# Editing a nanobody against a staphylococcal XRE regulator

The target is an XRE family transcriptional regulator from Staphylococcus.

Target sequence: MTPIKEIIEAIEKLFEKETGYKIAKNSGLPYQTVQDLRNGKASLSDARFRTIIKLYEYQRSLENKEDK

Starting nanobody: QLQLVESGGGLVQPGGSLRLSCEASGFGFGLNNMGWYRQAPGKQRELVAFIRTLDRTNYADSVKGRFTISRDNAKNTVYLQMNSLRPEDTAIYYCAKRVYVDRYGEPGTEYYWGKGTPVTVSS

The predicted pose of the binder on its target:
Amino acid sequence: MTPIKEIIEAIEKLFEKETGYKIAKNSGLPYQTVQDLRNGKASLSDARFRTIIKLYEYQRSLENKEDK
Amino acid sequence: QLQLVESGGGLVQPGGSLRLSCEASGFGFGLNNMGWYRQAPGKQRELVAFIRTLDRTNYADSVKGRFTISRDNAKNTVYLQMNSLRPEDTAIYYCAKRVYVDRYGEPGTEYYWGKGTPVTVSS
């Protein structure tokens, strides 16, 4: 299993569980950037690595809170 | 407006194959979070196959190994290759796109549906 597939799965969980507004606010990304990625108008595979990191880190922060 | 148009349904004998196509038109929606659902007479609509980002796929247990979902982004088309068809695969097959819609501060999901293409598997 590749780490990239795991990162994308985590980001897609984030897209399902949180509003675009909360994602943008907490990841530091523009709202429209988040919504375009969330609904596939922009491809996650074409996103800047920095964008992927911000989304992944936010999802990981939510998972840590859920574990505790 | 997003429109989903299915084709490729028909009558086929058990053990046969069909390839369904779903052409997406309208603005700005990529072919992620799309899939195929089916509804047999008297039953609820059920998931058959779904395709997500980076070609990650999900299948109903009843079709695993027999059906394959794929897409061609250049043609804005999602496909369902159906092999080893059985009479219980008889249904109207619908193409669907899942879209995330936030309402009143809460995340939500809505589906866009095609009109369906009938598939009959019979001797």

All structures and changes in binding described here are a computer model's predictions, not measurements.

## Round 1: Y100V and P107W

Both edits fall in the nanobody's CDR3. Y100 lies against target F15, E16 and R38, and its backbone hydrogen-bonds to target N39, while P107 rests on target K17, E18 and T19.

Predicted binding is weaker, so the starting design remains the baseline. The variant cannot be placed reliably, leaving its contacts unknown. Valine may cover too little surface, or tryptophan may disturb a loop that proline holds in shape.

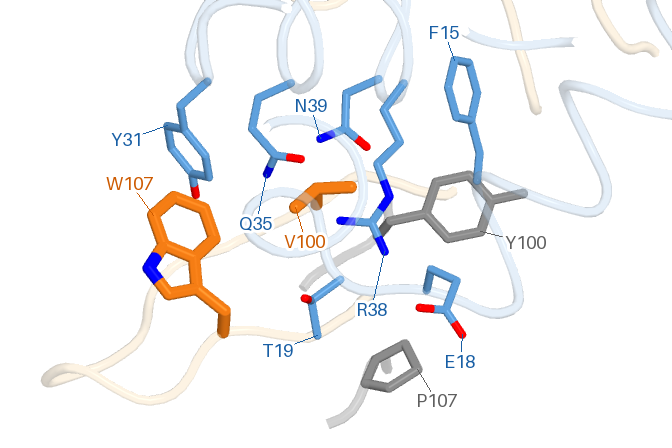
Y100V and P107W are overlaid on the earlier pose near target F15, T19 and R38, with old side chains gray, new ones orange and target residues blue. The close-ups each come from a single predicted structure, whose polar contacts are dashed; the description keeps to bonds found in a majority of the models.

## Round 2: L54Y and P107K

L54 in CDR2 touches target I8, and P107 sits along target K17 to T19.

The modelled interface is about as good as before, and neither edit is kept. Y54 reaches target K5 as well as I8, while K107 finds no lasting partner. Binder D102 gains hydrogen bonds to target Y31 and the Y21 backbone, but binder R52 loses its salt bridge to target E12, so gains and losses may cancel.

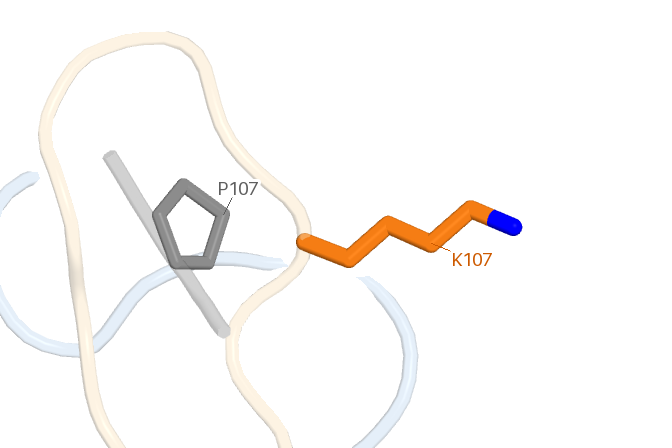
P107K is shown with the old binder overlaid on the new pose and no target residue near enough to draw.

## Round 3: N33Y and Y100R

N33 in CDR1 only grazes target R38, whereas Y100 covers target F15, E16 and R38.

Predicted binding is essentially unchanged, and the baseline stands. Y33 hydrogen-bonds to target E12 and touches G40, and R100 forms a salt bridge with target E16. These gains probably just offset the losses: position 100 gives up target F15 and N39, and binder T53 loses a hydrogen bond to target E12.

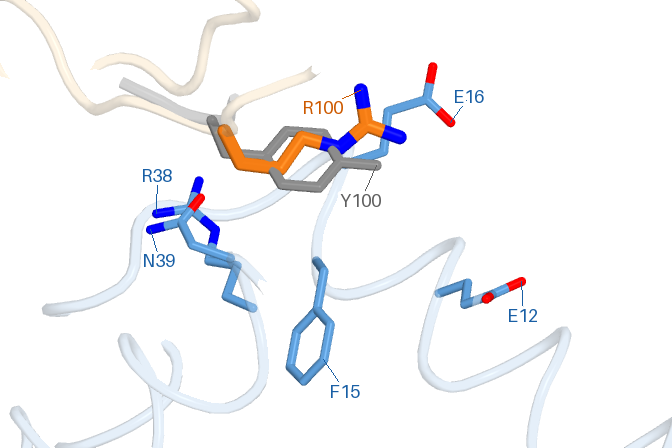
Y100R appears beside target F15, E16 and R38.

## Round 4: R56Y and T109V

R56 in CDR2 forms salt bridges with target E9 and E12. T109 in CDR3 has no consistent contact.

The modelled interface improves, and both edits enter the baseline. Y56 lies against target K5 and I8, and V109 brushes target E16. In CDR1, G30 gains a backbone hydrogen bond with target N39, as Y100 loses its own, and N32 settles on target G40. The new packing may be worth more than salt bridges that compete with water, though neither edit can be credited alone.

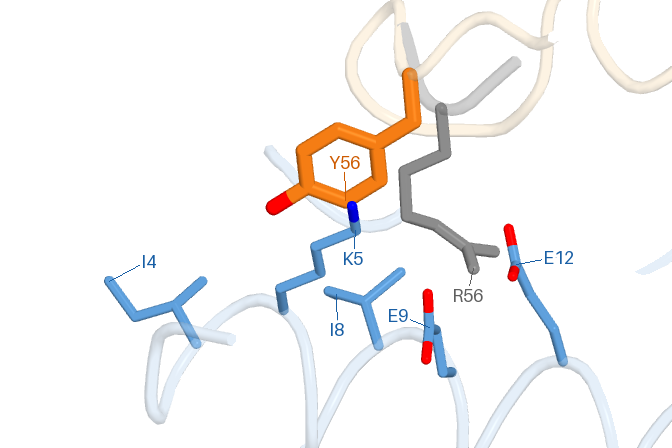
R56Y is shown with target K5, I8, E9 and E12.

## Round 5: R52K and Y100Q

R52 in CDR2 pairs with target E9 and E12 while sitting near the like charge of target K5. Y100 still covers target F15, E16 and R38.

This pair gives weaker predicted binding and is dropped. K52 touches target E12 without a salt bridge, and Q100 loses target R38. The nanobody shifts, giving up CDR1 contacts at target N39 and G40 while gaining others, including target K41 and S45. Charge alone may not replace arginine's forked hydrogen-bonding group, or the missing ring may be responsible.

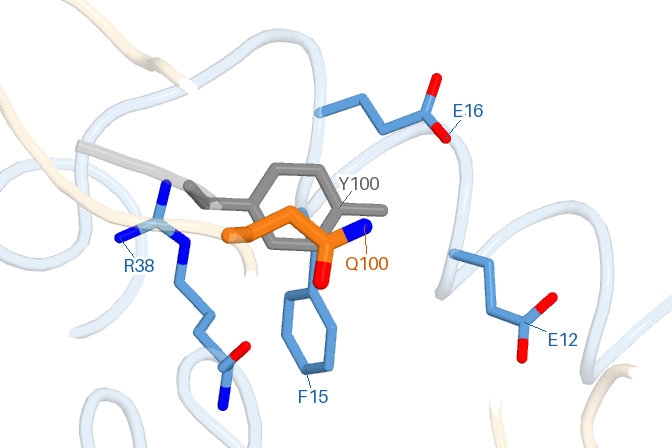
Y100Q is drawn among target E12, F15, E16 and R38.

## Round 6: N32I and R52Q

N32 rests on target G40, and R52 bridges to target E9 and E12.

The modelled interface deteriorates, leaving the baseline as it is. I32 covers both target N39 and G40, but Q52 hardly reaches target E12. Hydrogen bonds from binder G30 to target N39 and from binder T53 to target E12 disappear, although others form. Removing a positive charge beside the acidic helix face plausibly outweighs the gains.

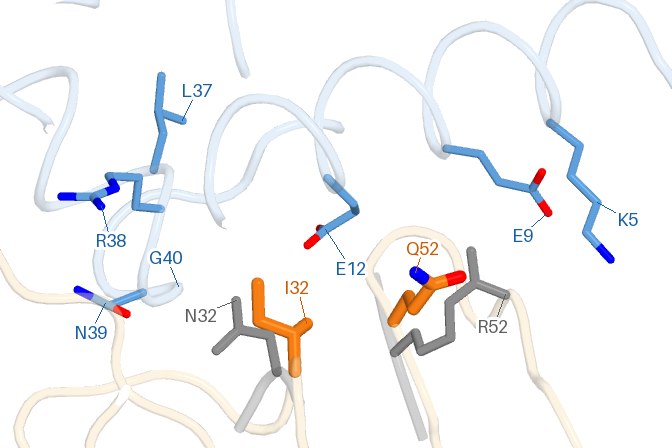
N32I and R52Q are shown with target E9, E12, N39 and G40.

## Round 7: N32P and Y56R

Proline replaces N32, which touches target G40. Arginine returns in place of Y56, which lies on target K5 and I8.

Predicted binding weakens, and both edits are discarded. R56 recovers its salt bridges to target E9 and E12, but P32 only skims target G40, and binder F29 and G30 let go of target N39. Proline may distort CDR1, and the restored salt bridges apparently do not compensate.

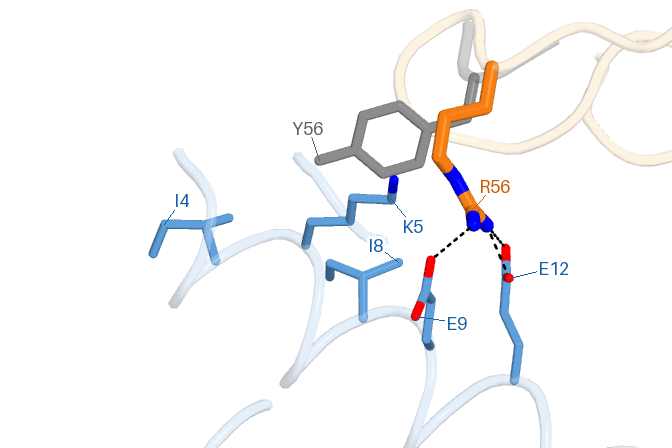
Y56R appears next to target K5, I8, E9 and E12.

## Round 8: R52Y and Y100W

Tyrosine replaces R52, the partner of target E9 and E12. Tryptophan replaces Y100 against target F15, E16 and R38.

The result is weaker predicted binding, so the baseline holds. No dependable pose emerges to explain it. Lost charge pairing and an oversized ring are both possible causes.

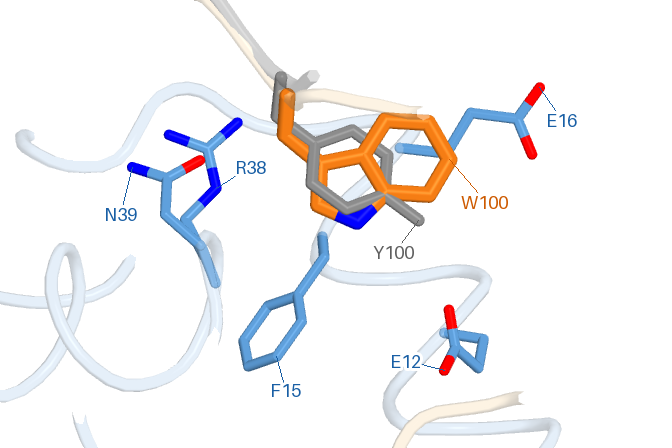
Y100W is shown near target F15, E16 and R38.

## Round 9: N32I and T53R

N32 touches target G40. T53 in CDR2 sits against target I8 and L44 and hydrogen-bonds to target E12.

Predicted binding is stronger, and this variant becomes the baseline. R53 lies along target E12, F15 and L44, forming a salt bridge with E12 and a hydrogen bond to the target's L37 backbone. I32 covers target N39 and G40, and binder D102 adds hydrogen bonds to target Y21 and Y31, while binder R52 loses target E9.

Arginine seems suited here, offering a hydrocarbon stem to nonpolar neighbors and a charged tip to oxygen atoms. I32 makes the same contacts in round 6, suggesting that its companion edit matters, though neither is tested alone.

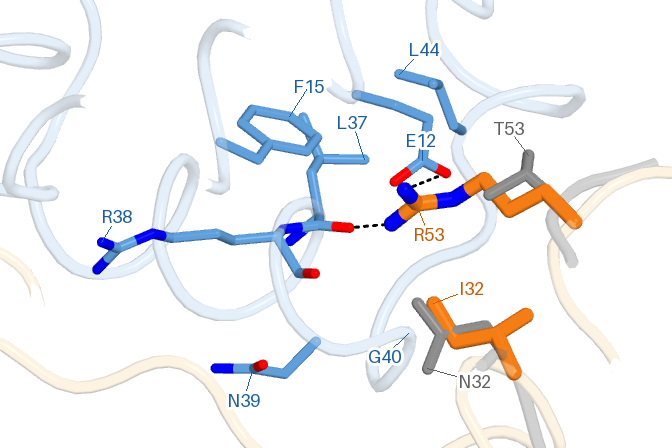
T53R and N32I are drawn with target E12, F15, L37, N39, G40 and L44.

## Round 10: V99T and D102N

In CDR3, V99 leans on target N39. D102 touches target T19, hydrogen-bonds to target Y31 and the G20 and Y21 backbone, and forms a salt bridge with target R38.

The modelled interface deteriorates sharply, and the edits are rejected. Without a trustworthy pose, the cause is uncertain. Both edits nearly preserve shape, which points to chemistry: asparagine lacks aspartate's charge, and threonine makes a nonpolar side chain polar.

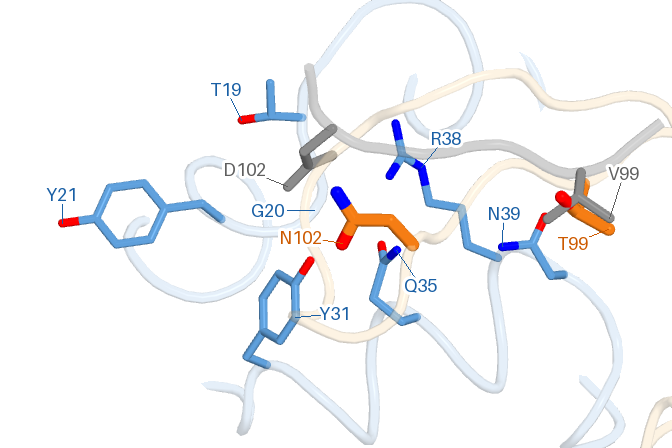
D102N and V99T are overlaid on the earlier pose beside target G20, Y21, Y31, R38 and N39.

## Round 11: Y56D and V99L

Y56 now touches only target K5, and V99 contacts target N39.

Together the edits strengthen predicted binding and are carried forward. L99 stays on target N39, D56 has no persistent contact, and binder F29 gains target K41. These contacts explain little. Leucine may fit more snugly, or aspartate may benefit from a loose attraction to target K5.

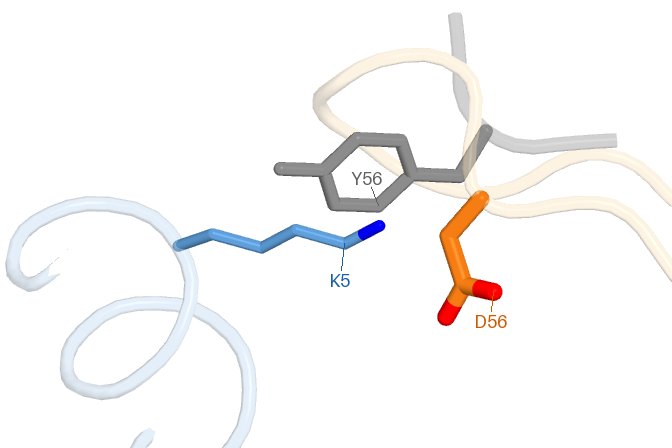
Y56D is shown with target K5.

## Round 12: R53M and L99N

R53 lies across target I8, E12, F15 and L44, with polar links to E12 and the L37 backbone. L99 rests on target N39.

Predicted binding is far weaker, and the baseline is retained. M53 still fits against target I11, E12, F15 and L44, but lacks the salt bridge and hydrogen bond. N99 disengages, and binder F29 loses target N39 and K41. Nonpolar packing alone may be insufficient at position 53, although the losses around target N39 could matter as much.

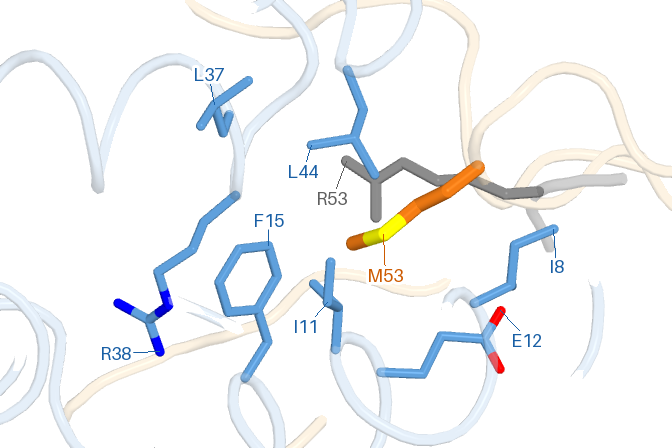
R53M appears among target I11, E12, F15, L37 and L44.

## Round 13: F29Y and D56Y

F29 in CDR1 spreads over target N39, G40 and K41, while D56 has no regular partner.

The modelled interface deteriorates, so neither edit stays. Y29 merely brushes target G40 and K41, and Y56 grazes target E9 instead of returning to K5. The added hydroxyl at position 29 may unseat the ring, but removing the aspartate could also contribute.

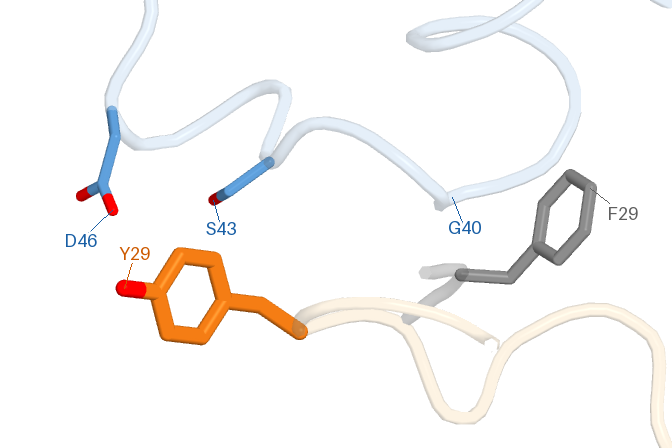
F29Y is shown near target G40, S43 and D46, with the old binder overlaid on the new pose.

## Round 14: F29Y and V101N

F29, on target N39 to K41, again becomes tyrosine. V101 in CDR3 makes only glancing contact with target Q35 and R38.

Much weaker predicted binding rules this variant out. Y29 moves onto target A42 and S43 and forms a backbone hydrogen bond with target G40, while binder G30 loses its own. N101 has no stable contact, and hydrogen bonds from binder Y100 to target Q35 and binder D102 to target Y21 vanish. The larger drop than in round 13 hints that V101 supports CDR3's shape.

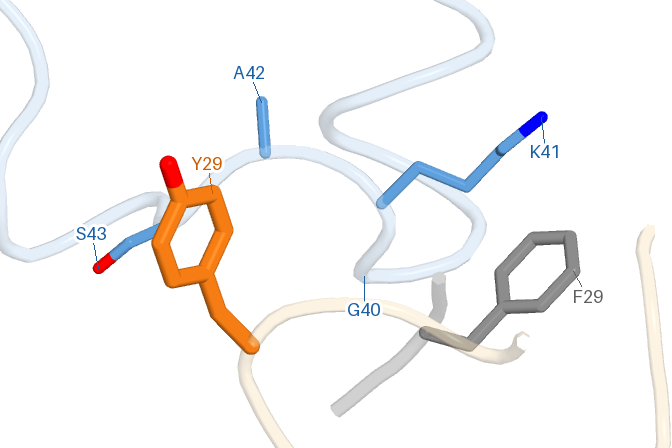
F29Y is drawn beside target G40, K41, A42 and S43, with the old binder overlaid on the new pose.

## Round 15: F29W and P107N

F29 covers target N39 to K41, and P107 lies against target K17 and E18.

Predicted binding is weaker, and the baseline is unchanged. N107 hydrogen-bonds to target R38 and the backbone of E16, K17 and T19, yet W29 scarcely meets target G40 and K41. The new bonds, which must displace water, may not repay the loss of ring packing or proline's rigidity.

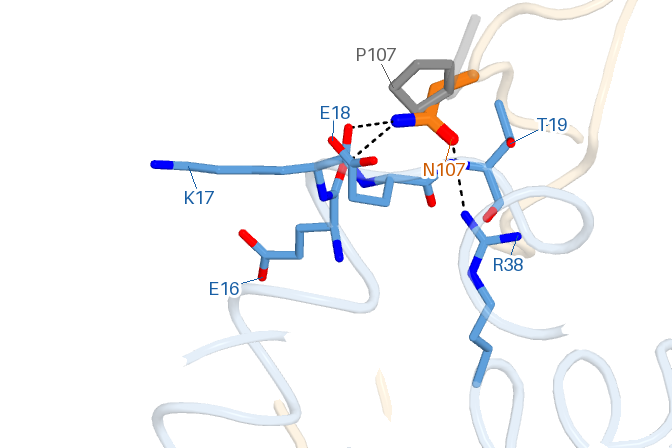
P107N is shown with target E16, K17, T19 and R38.

## Round 16: F29L and D102T

Leucine replaces F29 over target N39 to K41. Threonine replaces D102, which links target G20, Y21, Y31 and R38.

The modelled interface deteriorates greatly, and the edits are set aside. No reliable pose is available. As in round 10, losing the aspartate's charge is a plausible cause, though the lost aromatic ring may add to it.

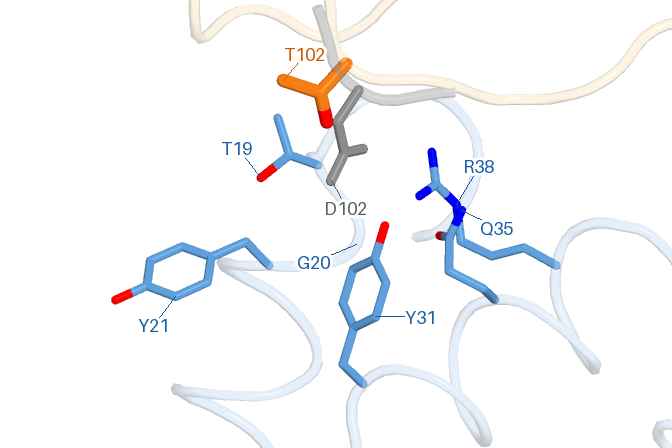
D102T appears near target G20, Y21, Y31 and R38.

## What the predictions favor

The best design is the round 11 baseline, carrying N32I, T53R, R56D, V99L and T109V. Its predicted binding is far stronger than the starting nanobody's, with moderate confidence in the modelled interface.

Final nanobody: QLQLVESGGGLVQPGGSLRLSCEASGFGFGLINMGWYRQAPGKQRELVAFIRRLDDTNYADSVKGRFTISRDNAKNTVYLQMNSLRPEDTAIYYCAKRLYVDRYGEPGVEYYWGKGTPVTVSS

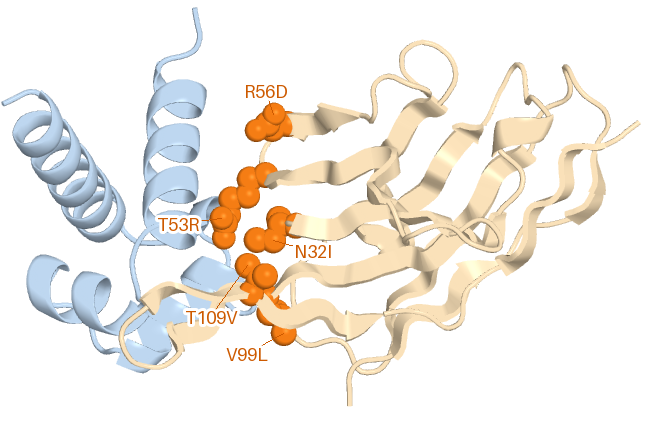
The final complex shows the target in pale blue and the binder in pale orange, with side chains that differ from the start as orange spheres.

Because the edits come in pairs, preferences at single positions are inferences. Around target N39 to K41, the predictions favor nonpolar packing from binder F29, I32 and L99. At binder position 53 they favor arginine, which combines packing on target F15 and L44 with a salt bridge to E12. In CDR3 they favor keeping Y100 against target E16 and R38, V101 beside it, and the negatively charged D102 linking target G20, Y21, Y31 and R38.

The predictions argue against neutralizing binder D102 or R53, making positions 99 or 101 polar, and replacing F29 or R52. Salt bridges from binder position 56 appear dispensable, and extra polar contacts seem a poor trade when established packing is lost.